The target is the carrier domain of nonribosomal peptide synthetase 2 from Gibberella zeae. Its site is a largely helical surface, bordered by loops, where aliphatic side chains lie among charged ones. The binder is a nanobody.

Target sequence: EPVDEFESSLLVVVSRVMNFKVNKSTSLAAIGMDSLSAIKLASSLRNAGYSIDTTDLLTAKTVFDIIFAARRQI

Starting nanobody: QVQLQESGGGLVQAGGSLRLSCTTSGFTRRILAVSWFRQAPGEEREFVGAILRFGNFTDYADSVKGRFTISRDNAKNTFYLQMNSLKTEDTAVYYCAAKMLSGDLYDPREGYDYWGQGTQVTVSS

Folding the sequences together gives this model.
């Protein structure tokens, strides 16, 4: 089955932390990303095993940008 | 098809502990996350917590944080809900549910197509 677990798990974390329906094209601004939520989301993503920091979240425009940032450390 | 079966419910005194189990079978490699929900009579079903099938992410409702812990044993295809410091308001039927891998829009409260039949937890004062 060709479903990408790396991406799918990241989408679950984002959707749970932000309490919004999301996909890769979801705008972070549209779901209320700010400095506080970026800190919380970065912490949750790191706890889930992703290499991501608050700066990555603050410079990202969409959830795809988060996925892209997380993959660059592999 | 994915099948889920809860066990471990029962009667317990307030302040006590119970551990619920959710055993999964079928096409379990397609499970992305397992969640626990509960429903008291006359109330809507309430999210309790979730754990990813793989990785380390867990999430809990505010009402149970610090008291409940979700864990998994992938070798046994089993997920656990450890409930400590139980209160009478924790009385409910507890359900485990599975969220499947999907390429579509993720909704934190939807996508649970497979549900257990529930196990009763009764907390007496």
């Amino acid at each position: 089955e060709p479903v990408d677990e790396f991406e799918s798990s990241l989408l679950v974390v984002v959707s749970r932390v932000m309490n919004f329906k999301v996909n890769k094209s979801t705008s972070l601004a549209a779901i209320g990303m700010d400095s506080l939520s970026a800190i919380k989301l970065a912490s949750s993503l790191r706890n889930a095993g992703y290499s991501i920091d608050t700066t990555d979240l603050l410079t990202a425009k969409t959830v795809f940008d988060i996925i892209f940032a997380a993959r660059r450390q592999i | 098809q994915v099948q889920l079966q809860e066990s471990g419910g029962g009667l317990v005194q307030a302040g006590g502990s119970l551990r619920l189990s959710c055993t999964t079978s079928g096409f379990t490699r397609r499970i992305l996350a397992v969640s626990w929900f509960r429903q008291a009579p006359g109330e809507e079903r309430e999210f309790v917590g979730a754990i990813l099938r793989f990785g380390n992410f867990t999430d809990y409702a505010d009402s149970v944080k610090g008291r409940f812990t979700i864990s998994r044993d992938n070798a046994k295809n089993t997920f656990y809900l450890q409930m400590n410091s139980l209160k009478t308001e924790d009385t409910a039927v507890y359900y485990c549910a599975a969220k499947m891998l999907s390429g579509d829009l993720y909704d934190p409260r939807e996508g649970y197509d497979y549900w257990g039949q529930g196990t009763q937890v009764t907390v007496s004062s």

Every structure and effect described here comes from computational prediction, not measurement. Numbering runs sequentially along each chain and follows no antibody scheme. Each variant is made from, and compared with, the best design so far, called the reference.

## P108I

With P108I in CDR3, predicted binding stays put. Pro108 rests against the target's Ser15, Arg16 and Asn19, whereas isoleucine meets target Val12. Elsewhere, binder Arg30 gains a salt bridge to target Glu5, and binder Leu105 leaves target Lys21. Gains and losses may cancel, and the start remains the reference.

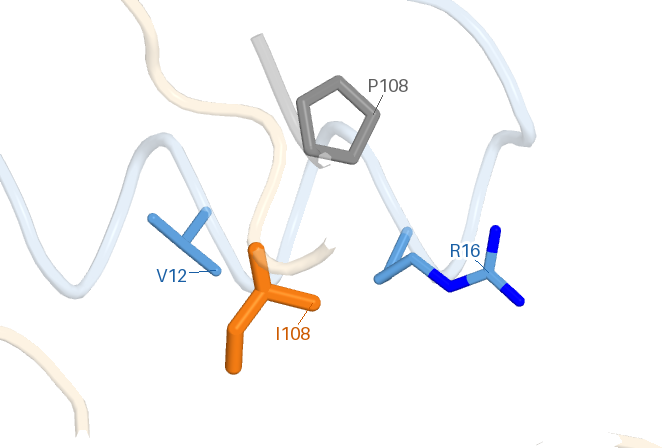
P108I beside target Val12 and Arg16, with the old side chain gray, the new one orange and target residues blue. Throughout, dashed lines are the polar contacts of just the one model drawn; the discussion ignores those that don't recur across predictions.

## L105D

Given L105D in CDR3, the variant is expected to surpass the reference in binding. Aspartate keeps leucine's contacts with the target's Lys21 and Asn23 and adds a salt bridge to the lysine. A carboxylate probably suits this polar edge better than a hydrocarbon, although binder Phe57 and Tyr106 also gain contacts. The substitution is carried forward.

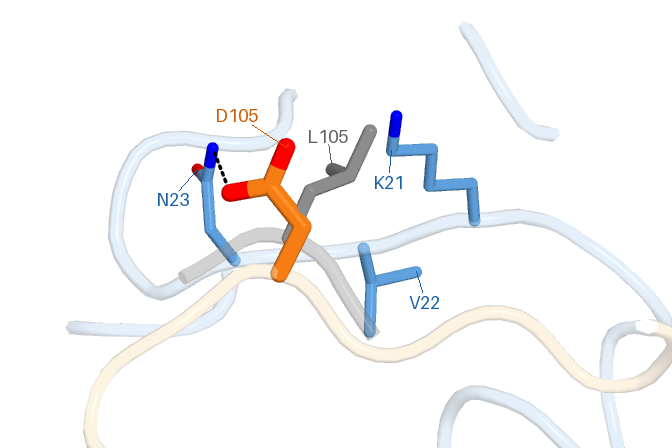
L105D with target Lys21, Val22 and Asn23.

## G55A

The change is G55A in CDR2, and the modelled hold on the target is far tighter. Glycine only grazes target Ala48, and alanine only grazes Ala48 and Ser9. The pose shifts, however, and neighbouring binder Asn56 now lies against Ala48 and hydrogen-bonds to the target backbone at Asn47 and Ala48, while a few contacts elsewhere lapse. Alanine restricts backbone freedom and may favor a loop shape that presents Asn56. This variant becomes the reference.

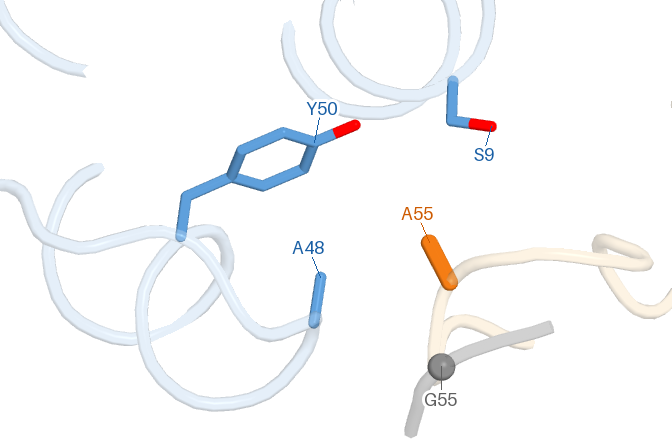
G55A with target Ser9, Ala48 and Tyr50.

## R29F

R29F in CDR1 has essentially no effect on predicted binding. Neither side chain makes lasting contact with the target, which probably explains the tolerance. The salt bridge from binder Arg30 to target Glu5 disappears at no evident cost. Arg29 stays.

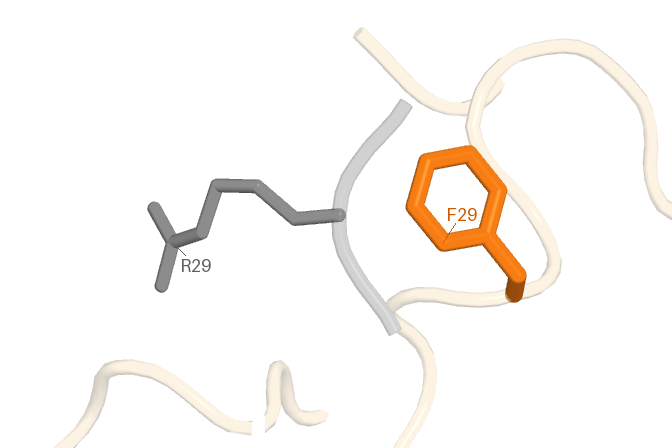
R29F, with no target residue near enough to draw.

## F57V

Predicted affinity with F57V in CDR2 is severely compromised. Phe57 lies across the target's Val12, Val13 and Arg16. The valine variant cannot be placed reliably on the target, so its contacts are unknown, but a short branched side chain presumably cannot cover the helix as the ring does. Phe57 is retained.

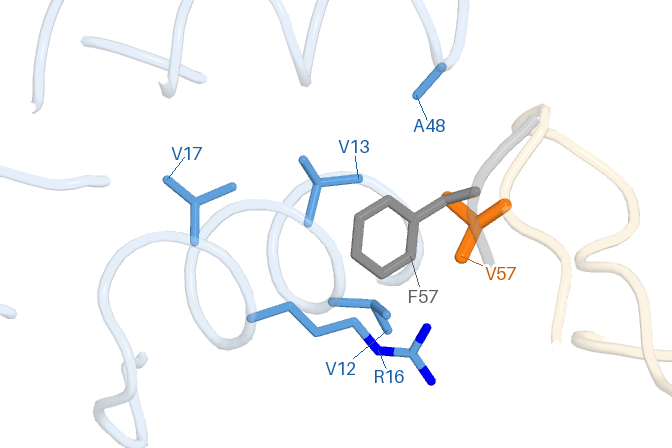
F57V with target Val12, Val13, Arg16, Val17 and Ala48.

## N56G

The CDR2 variant N56G is predicted to bind more loosely than the reference. Glycine preserves the main-chain hydrogen bond with target Ala48, but gives up the packing against that residue and the hydrogen bond to the backbone of target Asn47. The amide side chain thus appears to contribute, and added flexibility may also cost something. Asn56 stays.

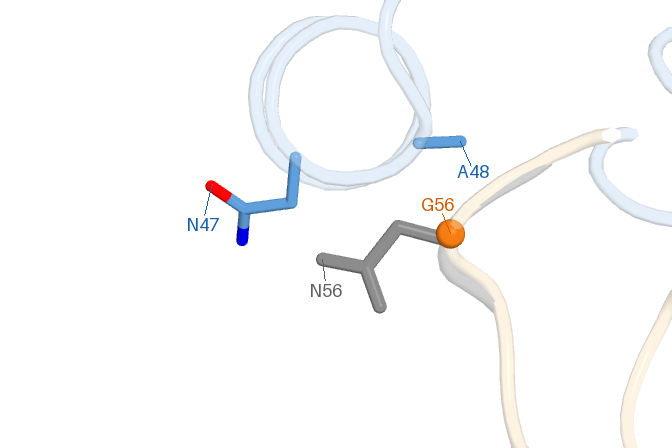
N56G with target Asn47 and Ala48.

## Y106F and P108S

With Y106F and P108S together in CDR3, computed binding goes down sharply. In the reference, Tyr106 covers the target's Ser8, Leu11 and Val12, and Pro108 meets its Val12 and Arg16. Neither replacement keeps a stable contact, and binder Phe57 and Asp59 lose packing too. The loop seems to lose its seat on the helix, but neither substitution can be blamed alone. Both are set aside.

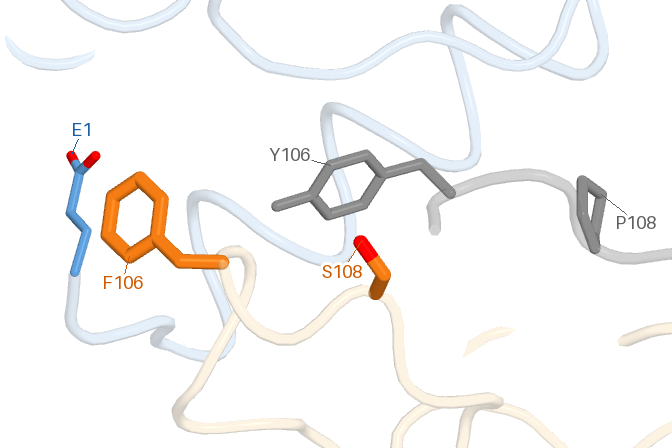
Y106F and P108S, with target Glu1.

## R30A and Y106F

Given R30A in CDR1 and Y106F in CDR3, the variant is expected to fall far short of the reference in binding. Alanine loses arginine's packing and salt bridge with target Glu5. Phe106 keeps target Val12 but leaves Ser8 and Leu11. Both heavily penalized pairs share Y106F, suggesting that the tyrosine hydroxyl matters, though no variant isolates it. The reference stands.

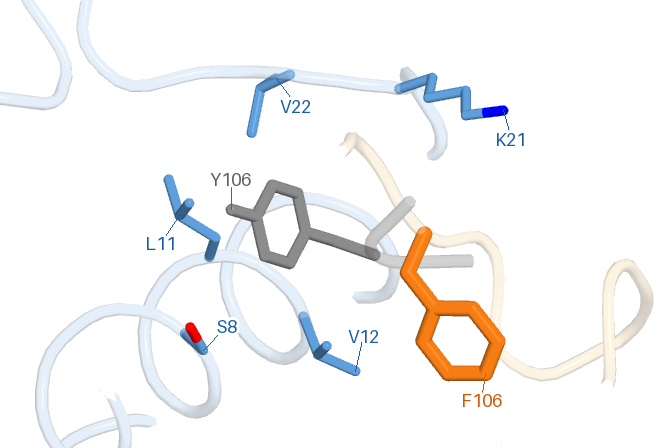
Y106F with target Ser8, Leu11, Val12, Lys21 and Val22.

## R29K

The change is R29K in CDR1, and the modelled hold is neither tighter nor looser. Lysine keeps the positive charge and, like arginine, has no settled partner on the target. Binder Arg30 again loses its salt bridge to target Glu5 without apparent penalty. The substitution is not kept.

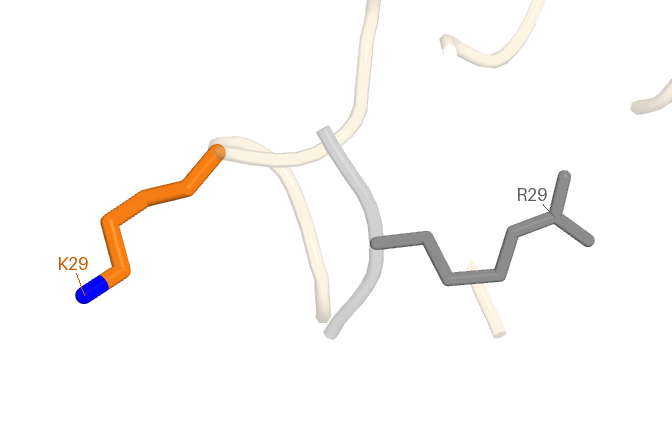
R29K, with no target residue within drawing range.

## L101R

L101R in CDR3 has little effect on predicted binding. Leucine lies against the target's Val3 and Glu5. Arginine hydrogen-bonds to the Val3 backbone and lies along Glu5 and Ser8, while binder Arg30 loses its salt bridge. Arginine's aliphatic stem may stand in for leucine, making the exchange roughly even. Leu101 stays.

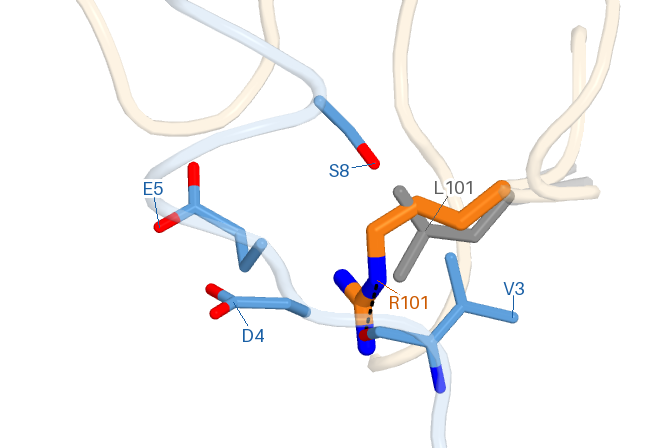
L101R with target Val3, Asp4, Glu5 and Ser8.

## R109K

Computed affinity with R109K in CDR3 is essentially unaltered. Arg109 sits near the target's Arg16, a like charge, whereas lysine makes no persistent contact. Any relief from repulsion may be offset elsewhere: binder Phe47, in the framework, gains contact with Arg16, but binder Asn56 loses its hold on target Ala48. The reference is unchanged.

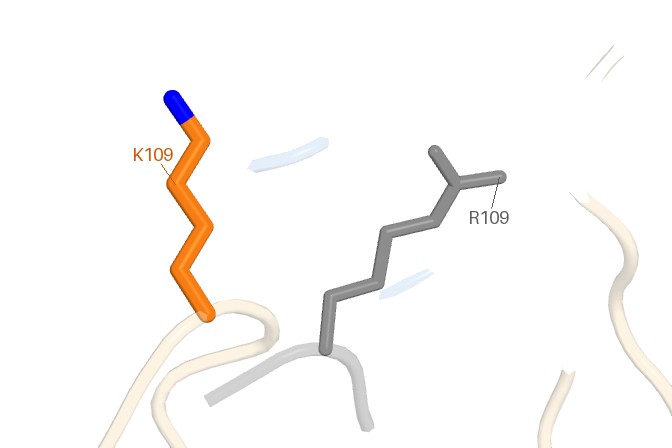
R109K, with no target residue close enough to show.

## R109Q

The R109Q variant is predicted to bind on a par with the reference. Glutamine removes the positive charge and only brushes target Asn19. Binder Phe47 and Ala50 gain packing against target Arg16, while binder Asn56 again leaves target Ala48. The like-charge pairing seems to be a small burden at most, and Arg109 stays.

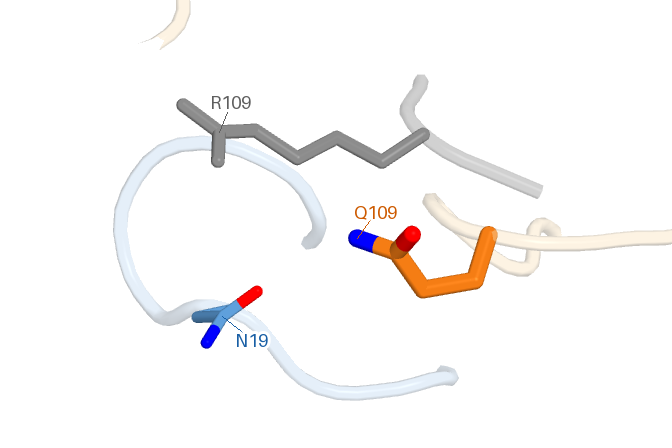
R109Q with target Asn19.

## F54I and P108I

With F54I in CDR2 and P108I in CDR3, predicted binding goes up. Ile54 rests against target Glu5 as phenylalanine does, and adjacent binder Arg53 gains a salt bridge to that glutamate. Ile108 keeps proline's contact with target Val12 but not with Arg16, and binder Phe57 leaves Val12.

P108I alone is neutral in the starting design, which hints that the smaller residue at 54 helps Arg53 reach its partner. The background has since changed, however, so the credit belongs to the pair. Both are carried forward.

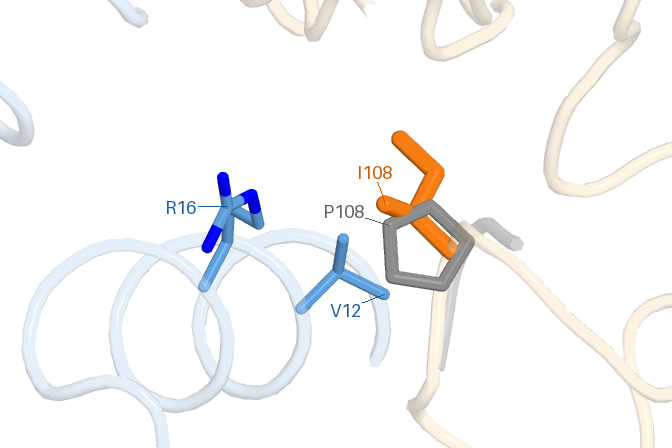
P108I with target Val12 and Arg16.

## I108E

Given I108E in CDR3, the variant is expected to bind far more weakly than the reference. Glutamate trades the contact with target Val12 for one with Ser15 and a salt bridge to Arg16. Among other rearrangements, binder Tyr106 leaves target Ser8 and binder Asn56 loses packing against target Ala48. The new ion pair probably cannot repay the cost of stripping water from a carboxylate beside a nonpolar patch. Ile108 is retained.

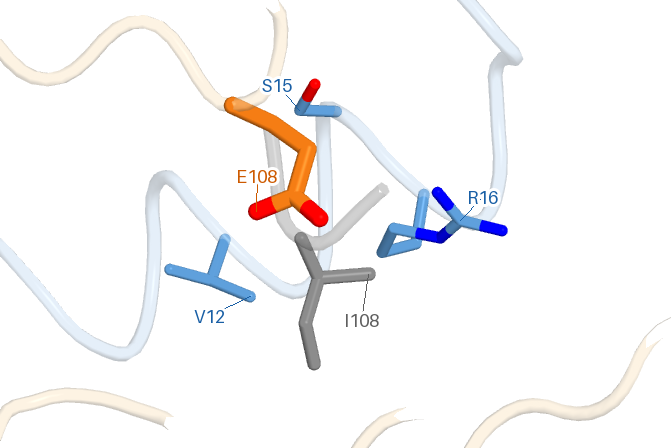
I108E with target Val12, Ser15 and Arg16.

## S102M

The change is S102M in CDR3, and the computed hold is about the same. Serine and methionine both merely skim target Val3, so the longer side chain apparently finds nothing more to cover. Ser102 stays.

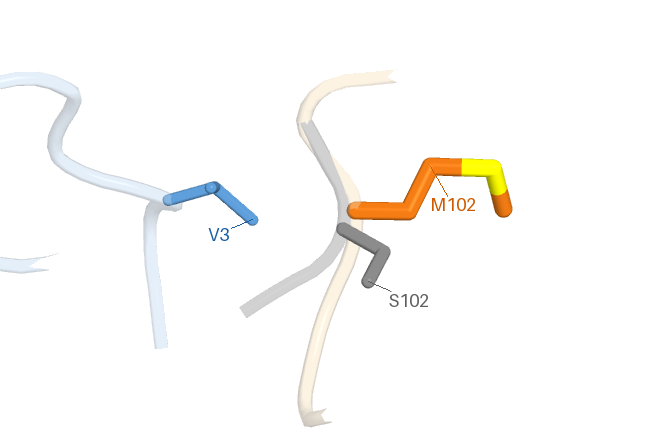
S102M with target Val3.

## R109Y

R109Y in CDR3 weakens predicted binding. Tyrosine removes the like charge near target Arg16 and makes only glancing contact with it. Binder Phe57 regains target Val12, and binder Asp107 forms a salt bridge with target Lys21. These contacts do not explain the loss. The substitution is not kept.

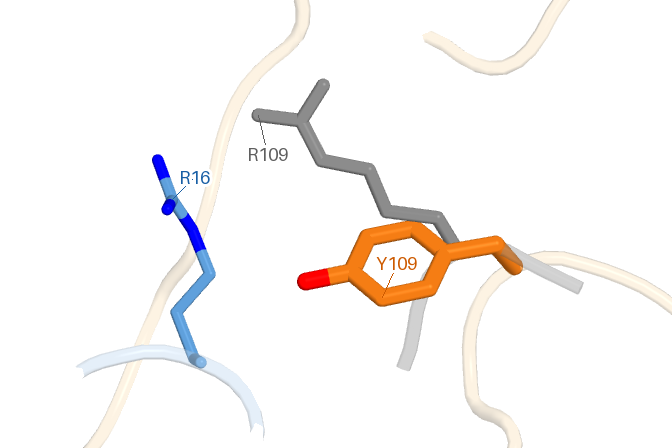
R109Y with target Arg16.

## What the site favors

The best design of the series carries F54I, G55A, L105D and P108I, and is predicted to bind far better than the start.

Final nanobody: QVQLQESGGGLVQAGGSLRLSCTTSGFTRRILAVSWFRQAPGEEREFVGAILRIANFTDYADSVKGRFTISRDNAKNTFYLQMNSLKTEDTAVYYCAAKMLSGDDYDIREGYDYWGQGTQVTVSS

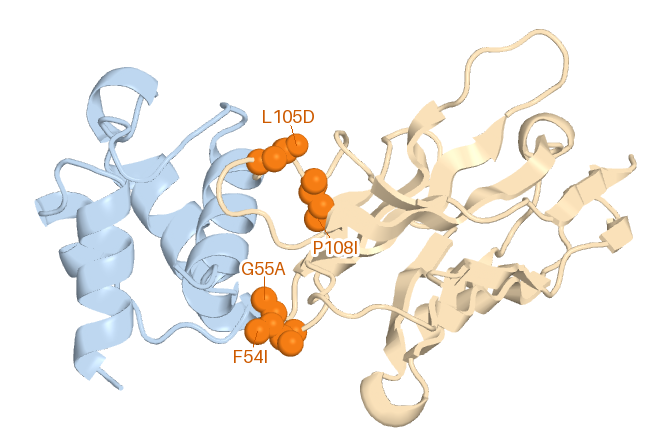
The final complex, with the target pale blue, the binder pale orange and side chains that differ from the start as orange spheres.

The predictions favor broad nonpolar cover of the target helix around Leu11, Val12 and Val13. On the binder, that means phenylalanine at 57, a nonpolar residue such as isoleucine or proline at 108, and probably tyrosine at 106. In CDR2 they favor alanine at 55 and asparagine at 56, which hydrogen-bonds to the target backbone at Asn47 and Ala48. Isoleucine at 54 is favored in company with Ile108.

Complementary charges surround this core. Binder Arg30 and Arg53 pair with target Glu5, although the Arg30 bridge appears dispensable, and binder Asp59 pairs with target Arg16. Aspartate is preferred to leucine at 105, even though its bridge to target Lys21 does not persist in the final model.

Binder positions 29, 101 and 102 tolerate the substitutions tried, and 109 accepts lysine or glutamine. The predictions disfavor valine at 57, glycine at 55 or 56, tyrosine at 109, either pairing that contains Y106F, and glutamate at 108, even when it forms a salt bridge.